# Variants of a minibinder against a CENP-V/GFA domain

The target is a bacterial CENP-V/GFA domain-containing protein.

Target sequence: MIKGSCCCKAVQFELANKPSFVGTCHCSRCRKVGARTIAFINKEDLGWIAGKDCVQVFEPIAPYIYARCFCKICGTSLGEILSTEDSFPIAANALDGDFGLTNQSHEFVGEKPSWYNICDDAPQNDGHPEKV

Starting binder, the first reference: GIITQDFQIFIMYRSKSPDGGEEHIILKIRVTFDEDKKEAEVEILSVKVSDPEVKLTIEVEVIFKNGKFYAVVTITDEDGDTMKVMIPLQIDR

Modelled complex:
Amino acid sequence: MIKGSCCCKAVQFELANKPSFVGTCHCSRCRKVGARTIAFINKEDLGWIAGKDCVQVFEPIAPYIYARCFCKICGTSLGEILSTEDSFPIAANALDGDFGLTNQSHEFVGEKPSWYNICDDAPQNDGHPEKV
Amino acid sequence: GIITQDFQIFIMYRSKSPDGGEEHIILKIRVTFDEDKKEAEVEILSVKVSDPEVKLTIEVEVIFKNGKFYAVVTITDEDGDTMKVMIPLQIDR
């Protein structure tokens, strides 16, 4: 059982099992919402404890598809925590405990700002298919 | 010994549409590790792409490098353009 919460504690949730994947996205939109590291979870593992009604959605504007959520009181990013899909990414920063995974990848590294240094040895992906 | 474990991997890529949005692949695999031989076999259990109209060819190989197992995922689109991503495979003990 892994607990998660926002900064003000109005939002509280739990995961029945650890995330299946942890990765870091360096795209500008992930940077601006302050939640670059995602924890990929199964919907069946997510349990709400308190404050689901405090979760506000930033609806995507085409062509983007991710509905990024946050606590309306304190602004803590929660990722796609209200998704109706079977699995989806949430903001790893909202998890309050150890779950035995470290960051496994870096996505869109070409968009990484020069003031940020990657210090782990996780693979770095560009995200752009290229001609062979 | 021999260990079999399932993994769910989230891979992001840049859309080629004129709008230039983000897309992703959710990949579920089953890996059978032979830790003594430092080899593994992989089975793709499912592939889900964020845009169901996009057709992708997904190939997965498992390699052992620098003391760790990695999934090497090769993604090829309809134009023949490819990208290759490495994802470390952490064995639960």

All structures and their effects on binding are computed predictions, not measurements.

## 1. Thr82→Val

On binder strand 6, Thr82 pairs its backbone with target Glu130 and leans against target Val132. With valine, predicted affinity is unaltered, and the reference stays. Both contacts persist, which suggests that neither needs the threonine hydroxyl.

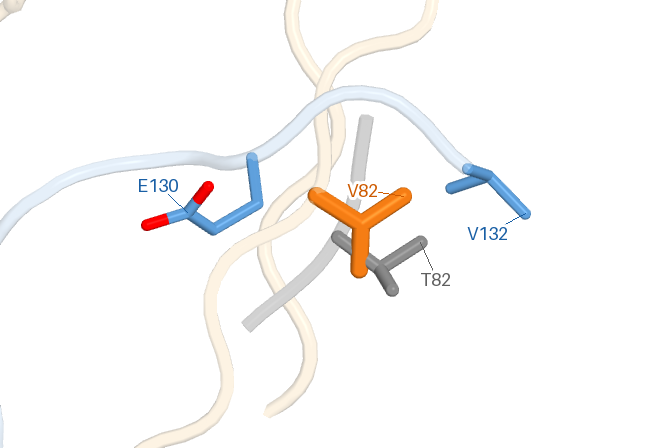
Thr82→Val beside target Glu130 and Val132, with the old side chain gray, the new one orange and target residues blue. In every panel, a dashed line is a polar contact in that particular model; only those that persist from model to model count as bonds in the text.

## 2. Tyr13→Gln/Ile87→Val

Tyr13, on strand 1, rests on target Gly127, and Ile87, on strand 6, on target Phe21. Taken together, the mutations appear binding-neutral in the model and are not kept. Gln13 meets target Pro129 instead, while Val87 still reaches Phe21, so a smaller hydrophobic residue seems sufficient there.

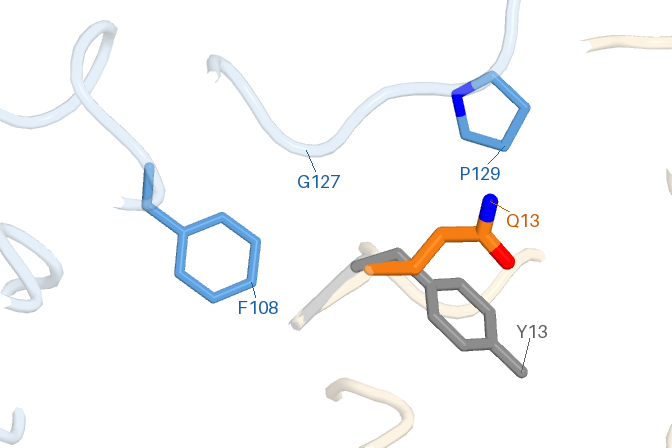
Tyr13→Gln with target Phe108, Gly127 and Pro129.

## 3. Ile26→Glu

Ile26, on strand 2, lies against target Phe40. With glutamate here, binding is expected to decrease, so isoleucine stays. The variant cannot be placed reliably on the target. A likely cause is the cost of stripping water from a carboxylate to set it against an aromatic ring.

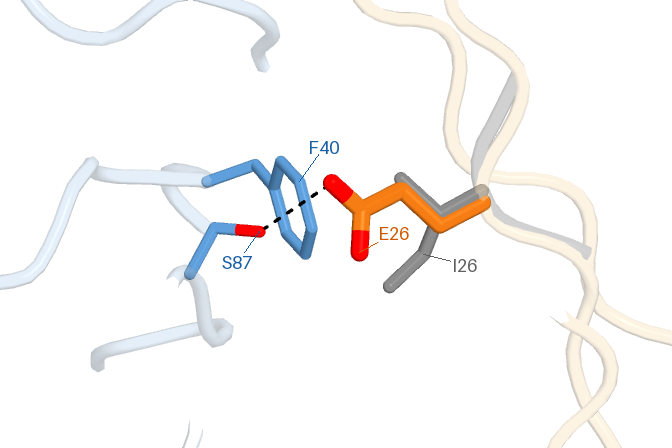
Ile26→Glu with target Phe40 and Ser87.

## 4. Gln8→Ser/Tyr13→Ile

On strand 1, Gln8 hydrogen-bonds to target Ser20 and Asn42 and touches Phe40, while Tyr13 contacts target Gly127. Predicted affinity is compromised, and the pair is dropped. No dependable binding geometry emerges. Serine may be too short for glutamine's hydrogen bonds, but its effect cannot be separated from that of Ile13.

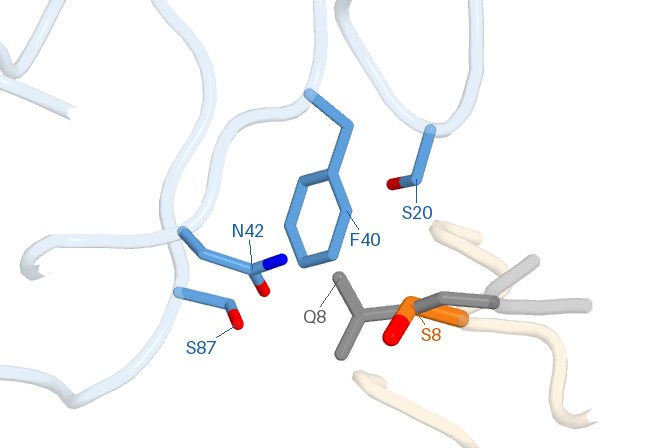
Gln8→Ser with target Ser20, Phe40, Asn42 and Ser87.

## 5. His24→Lys/Thr82→Lys

His24, on strand 2, touches and hydrogen-bonds to target Tyr66; Thr82 lies along target Glu130 and Val132. As a pair, the mutations are predicted to favor binding, and this variant becomes the reference.

Lys24 runs past target Ile65 and Tyr66 to form a salt bridge with Glu80, and binder Glu22 gains a hydrogen bond to the Ile65 backbone. Lys82 merely keeps threonine's contacts. Position 24 is thus the likelier source of the gain, though this variant does not isolate it.

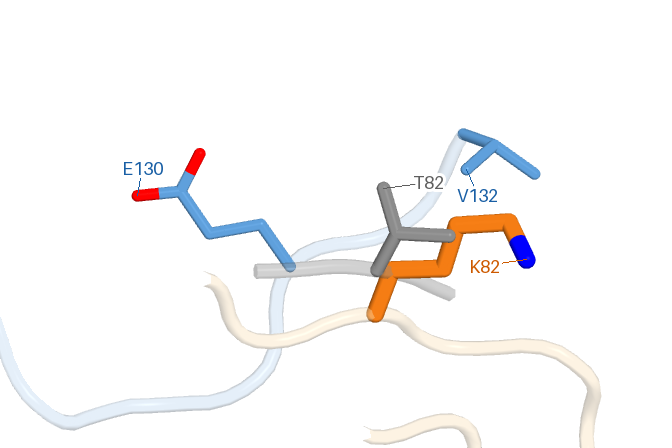
Thr82→Lys with target Glu130 and Val132.

## 6. Lys82→Val

Lys82 holds the backbone pairing with target Glu130 and the contact with Val132. Once valine replaces it, binding is expected to increase, giving a new reference.

The local contacts are unchanged, but binder Lys16 gains a salt bridge to Glu130. Valine may suit a strand better than lysine does, consistent with its earlier tie with threonine, also β-branched. This design differs from variant 1 only by Lys24, which supports a benefit from that lysine.

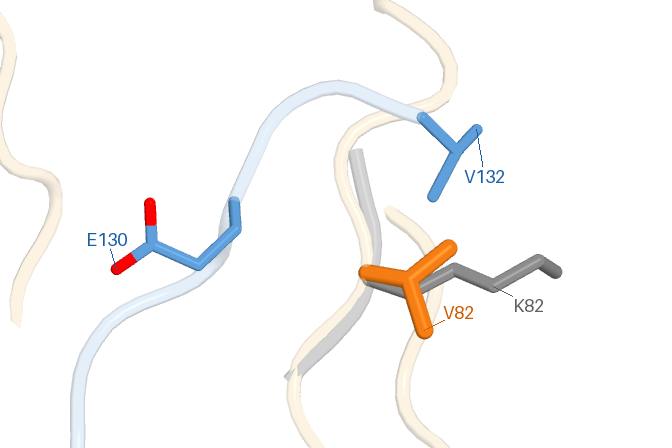
Lys82→Val with target Glu130 and Val132.

## 7. Met12→Phe/Pro88→Phe

Met12, on strand 1, sits among target Cys25, Ile38, Glu107 and Phe108; Pro88, on strand 6, touches target Gln104 and Pro123. Predicted affinity is greatly improved, and both mutations enter the reference.

Phe12 keeps methionine's partners, adds target Tyr66 and hydrogen-bonds through its backbone to Glu107. Phe88 pairs backbone to backbone with Gln104. Replacing proline frees an amide NH, plausibly letting the strand pair with the target, while the ring at 12 may fill its site more fully. Either could contribute.

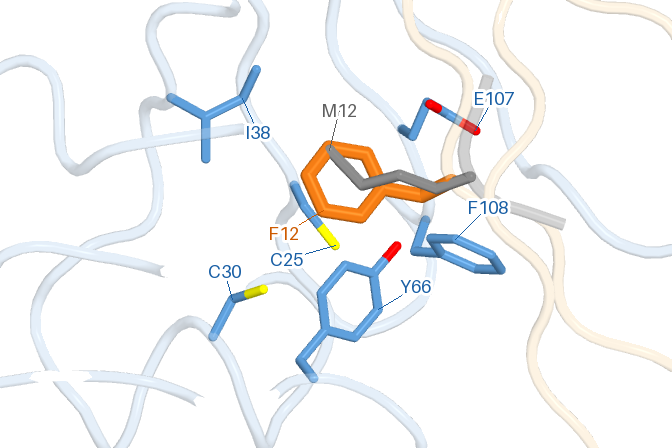
Met12→Phe with target Cys25, Cys30, Ile38, Tyr66, Glu107 and Phe108.

## 8. Gln90→Ser/Asp92→Gln

In the binder's terminal loop, Gln90 hydrogen-bonds to the backbone of target Gly100 and Thr102 and touches Leu101, while Asp92 forms a salt bridge with target Lys18. Together, the mutations appear neutral for predicted binding and are not kept. Ser90 only grazes the target, and Gln92 hydrogen-bonds to Lys18. The original loop contacts probably add little, perhaps because water competes for them.

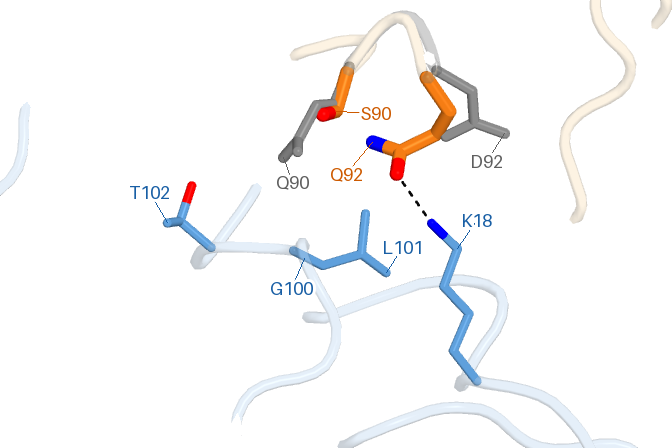
Gln90→Ser/Asp92→Gln with target Lys18, Gly100, Leu101 and Thr102.

## 9. Asp77→Tyr

Asp77, on strand 5, just brushes target Pro129. With tyrosine, binding is expected to fall below the reference, which stays. Tyr77 settles against Pro129, but binder Tyr13 and Asp81 lose contact with it, so the ring may displace more useful packing than it supplies.

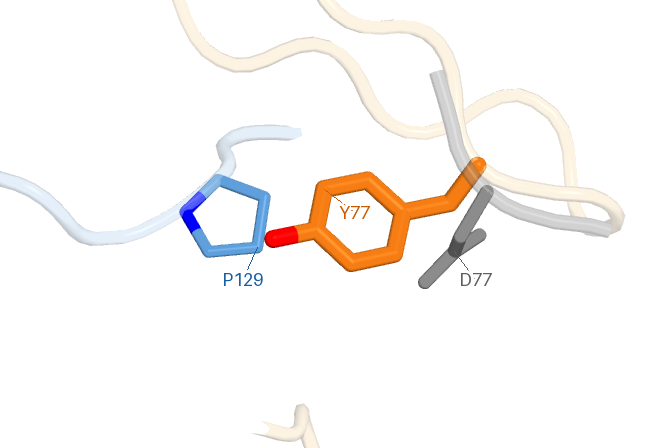
Asp77→Tyr with target Pro129.

## 10. Lys24→Arg

Lys24 lies along target Ile65 and Tyr66 and pairs with Glu80. Predicted affinity is compromised by arginine, so lysine remains. Arg24 keeps the salt bridge and Tyr66 but loses Ile65, and other contacts lapse, including binder Ile87 with target Phe21. Charge alone seems insufficient: the broad guanidinium group may shift how the binder sits.

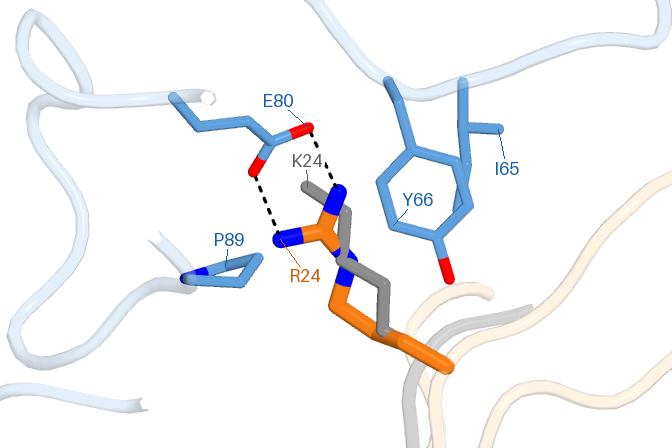
Lys24→Arg with target Ile65, Tyr66, Glu80 and Pro89.

## 11. Phe12→Met/Glu23→Lys

Phe12 contacts target Cys25, Ile38, Tyr66, Glu107 and Phe108, whereas Glu23, on strand 2, scarcely reaches target Ile65 and Tyr66. The pair appears binding-neutral in the model, and the reference stands. Met12 packs only against Cys25 and Tyr66 but retains the backbone hydrogen bond to Glu107; Lys23 stays peripheral. This hints that Phe88 supplies much of the gain in variant 7.

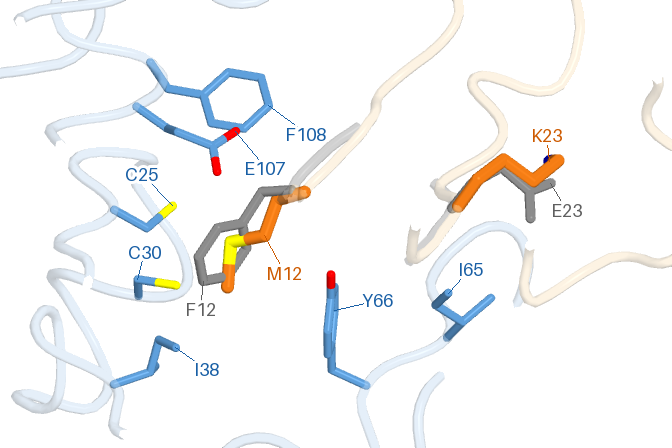
Phe12→Met/Glu23→Lys with target Cys25, Cys30, Ile38, Ile65, Tyr66, Glu107 and Phe108.

## 12. Glu23→Asp/Lys48→Arg

Glu23 skims target Ile65 and Tyr66, and Lys48, on strand 3, forms a salt bridge with target Glu85. With both changed, binding is expected to stay level, and neither mutation is kept. Asp23 remains marginal and Arg48 finds no stable partner, so that salt bridge looks dispensable.

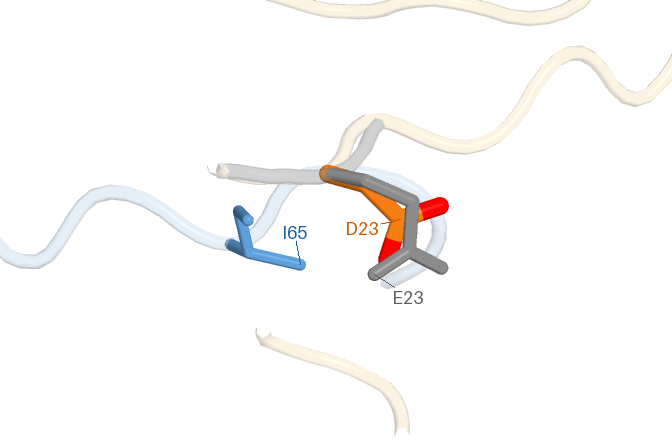
Glu23→Asp with target Ile65.

## 13. Lys24→Arg/Met86→Val

Lys24 engages target Ile65, Tyr66 and Glu80. Met86, on strand 6, touches target Pro123 and hydrogen-bonds through its backbone to Asn125. Predicted affinity is reduced, and the reference holds. Val86 preserves methionine's contacts, while the losses repeat those of variant 10, making arginine the likely cause.

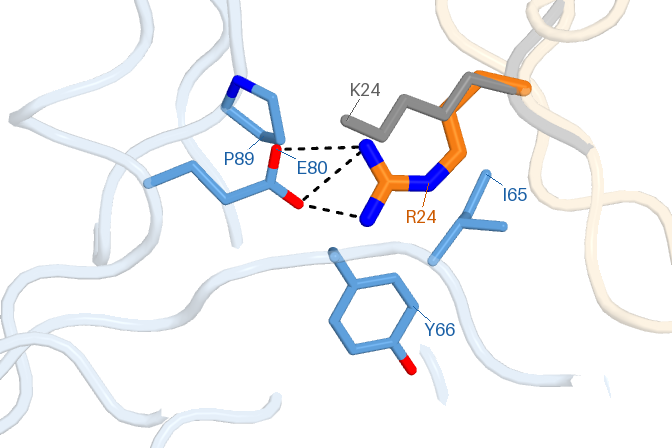
Lys24→Arg with target Ile65, Tyr66, Glu80 and Pro89.

## 14. Met83→Glu

Met83, on strand 6, lies across target Gly127, His128 and Pro129. On its own, the mutation is predicted to be binding-neutral and is not carried forward. Glu83 retains only His128, but the backbones of binder Ser15 and Ser17 gain hydrogen bonds to target Lys131. The target's tail may be pliable enough to compensate.

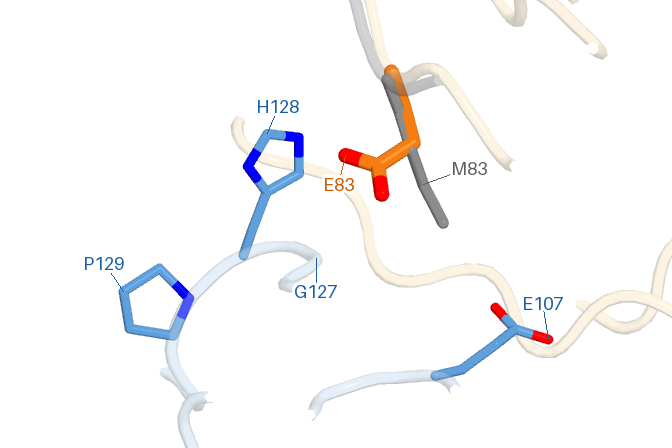
Met83→Glu with target Glu107, Gly127, His128 and Pro129.

## 15. Gln8→Tyr/Lys24→Tyr

Gln8 hydrogen-bonds to target Ser20 and Asn42, and Lys24 pairs with target Glu80. With both tyrosines in place, binding is expected to drop sharply, and the variant is set aside.

Tyr8 still touches target Ser20 and Phe40 but loses the hydrogen bonds. Tyr24 trades the salt bridge for a hydrogen bond to Glu80. Packing apparently cannot replace these polar interactions, although each mutation's share is unknown.

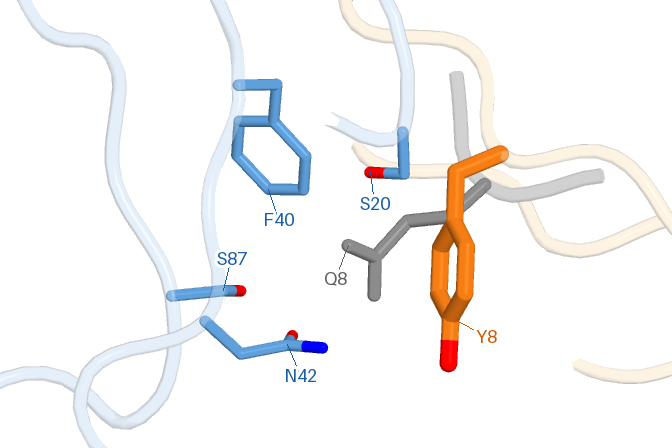
Gln8→Tyr with target Ser20, Phe40, Asn42 and Ser87.

## 16. Phe12→Asp/Lys16→Tyr

Phe12 occupies the site lined by target Cys25, Ile38, Tyr66, Glu107 and Phe108, and Lys16, in a binder loop, touches target Pro129. Predicted affinity is severely compromised, and the reference stays. The binder's placement is too uncertain to read contacts from. Aspartate would put a charge in a largely nonpolar site beside Glu107, a plausible cause, though Tyr16 may contribute.

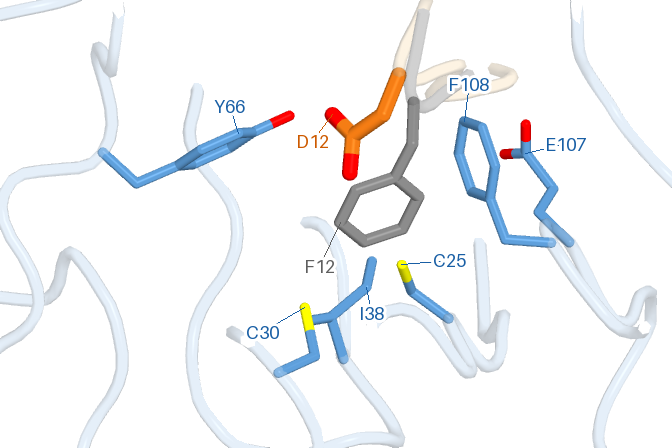
Phe12→Asp, laid onto the reference's pose, with target Cys25, Cys30, Ile38, Tyr66, Glu107 and Phe108.

## 17. Phe12→Met/Tyr13→Val

Phe12 sits in that same site, and Tyr13 rests on target Pro129. Together, the mutations appear binding-neutral in the model and are not kept. Met12 contacts target Cys25, Tyr66 and Phe108, and Val13 still meets Pro129. Again, position 12 seems to need hydrophobic bulk more than an aromatic ring.

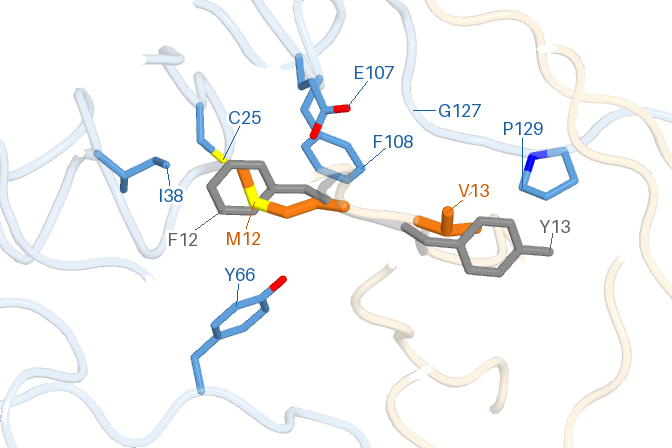
Phe12→Met/Tyr13→Val with target Cys25, Ile38, Tyr66, Glu107, Phe108, Gly127 and Pro129.

## What this target wants from a binder

The best design overall is variant 7, which carries Met12→Phe/His24→Lys/Thr82→Val/Pro88→Phe and is predicted to bind far better than the start.

Final sequence: GIITQDFQIFIFYRSKSPDGGEEKIILKIRVTFDEDKKEAEVEILSVKVSDPEVKLTIEVEVIFKNGKFYAVVTITDEDGDVMKVMIFLQIDR

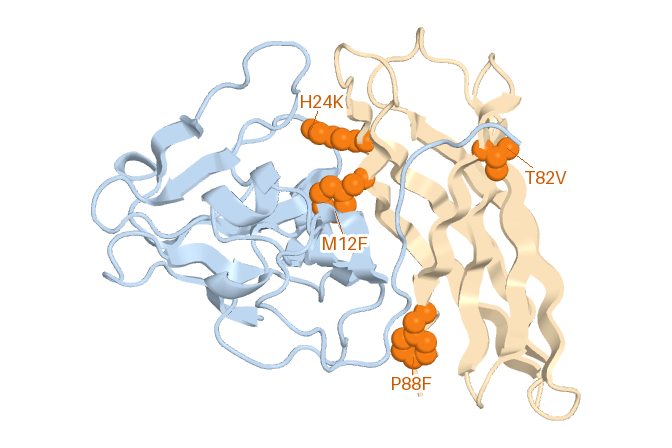
The final complex, with the target pale blue, the binder pale orange and side chains that differ from the start as orange spheres.

The predictions favor a hydrophobic center on binder strands 1 and 2: phenylalanine or methionine at 12, facing target Cys25 and Tyr66, and isoleucine at 26, against target Phe40. Binder Phe10 shares this surface but is never varied. Alongside it, they favor polar side chains of suitable reach, with Lys24 for target Glu80 and probably Gln8 for target Ser20 and Asn42.

On strand 6, they favor residues that support backbone pairing: valine at 82, opposite target Glu130, and probably phenylalanine over proline at 88, opposite target Gln104. Binder positions 13, 23, 48, 83, 87, 90 and 92 each accept a substitution with little predicted effect.

The changes to avoid, by these predictions, are acidic residues in the hydrophobic center, arginine at 24, tyrosine at 77, and tyrosines at 8 and 24 together.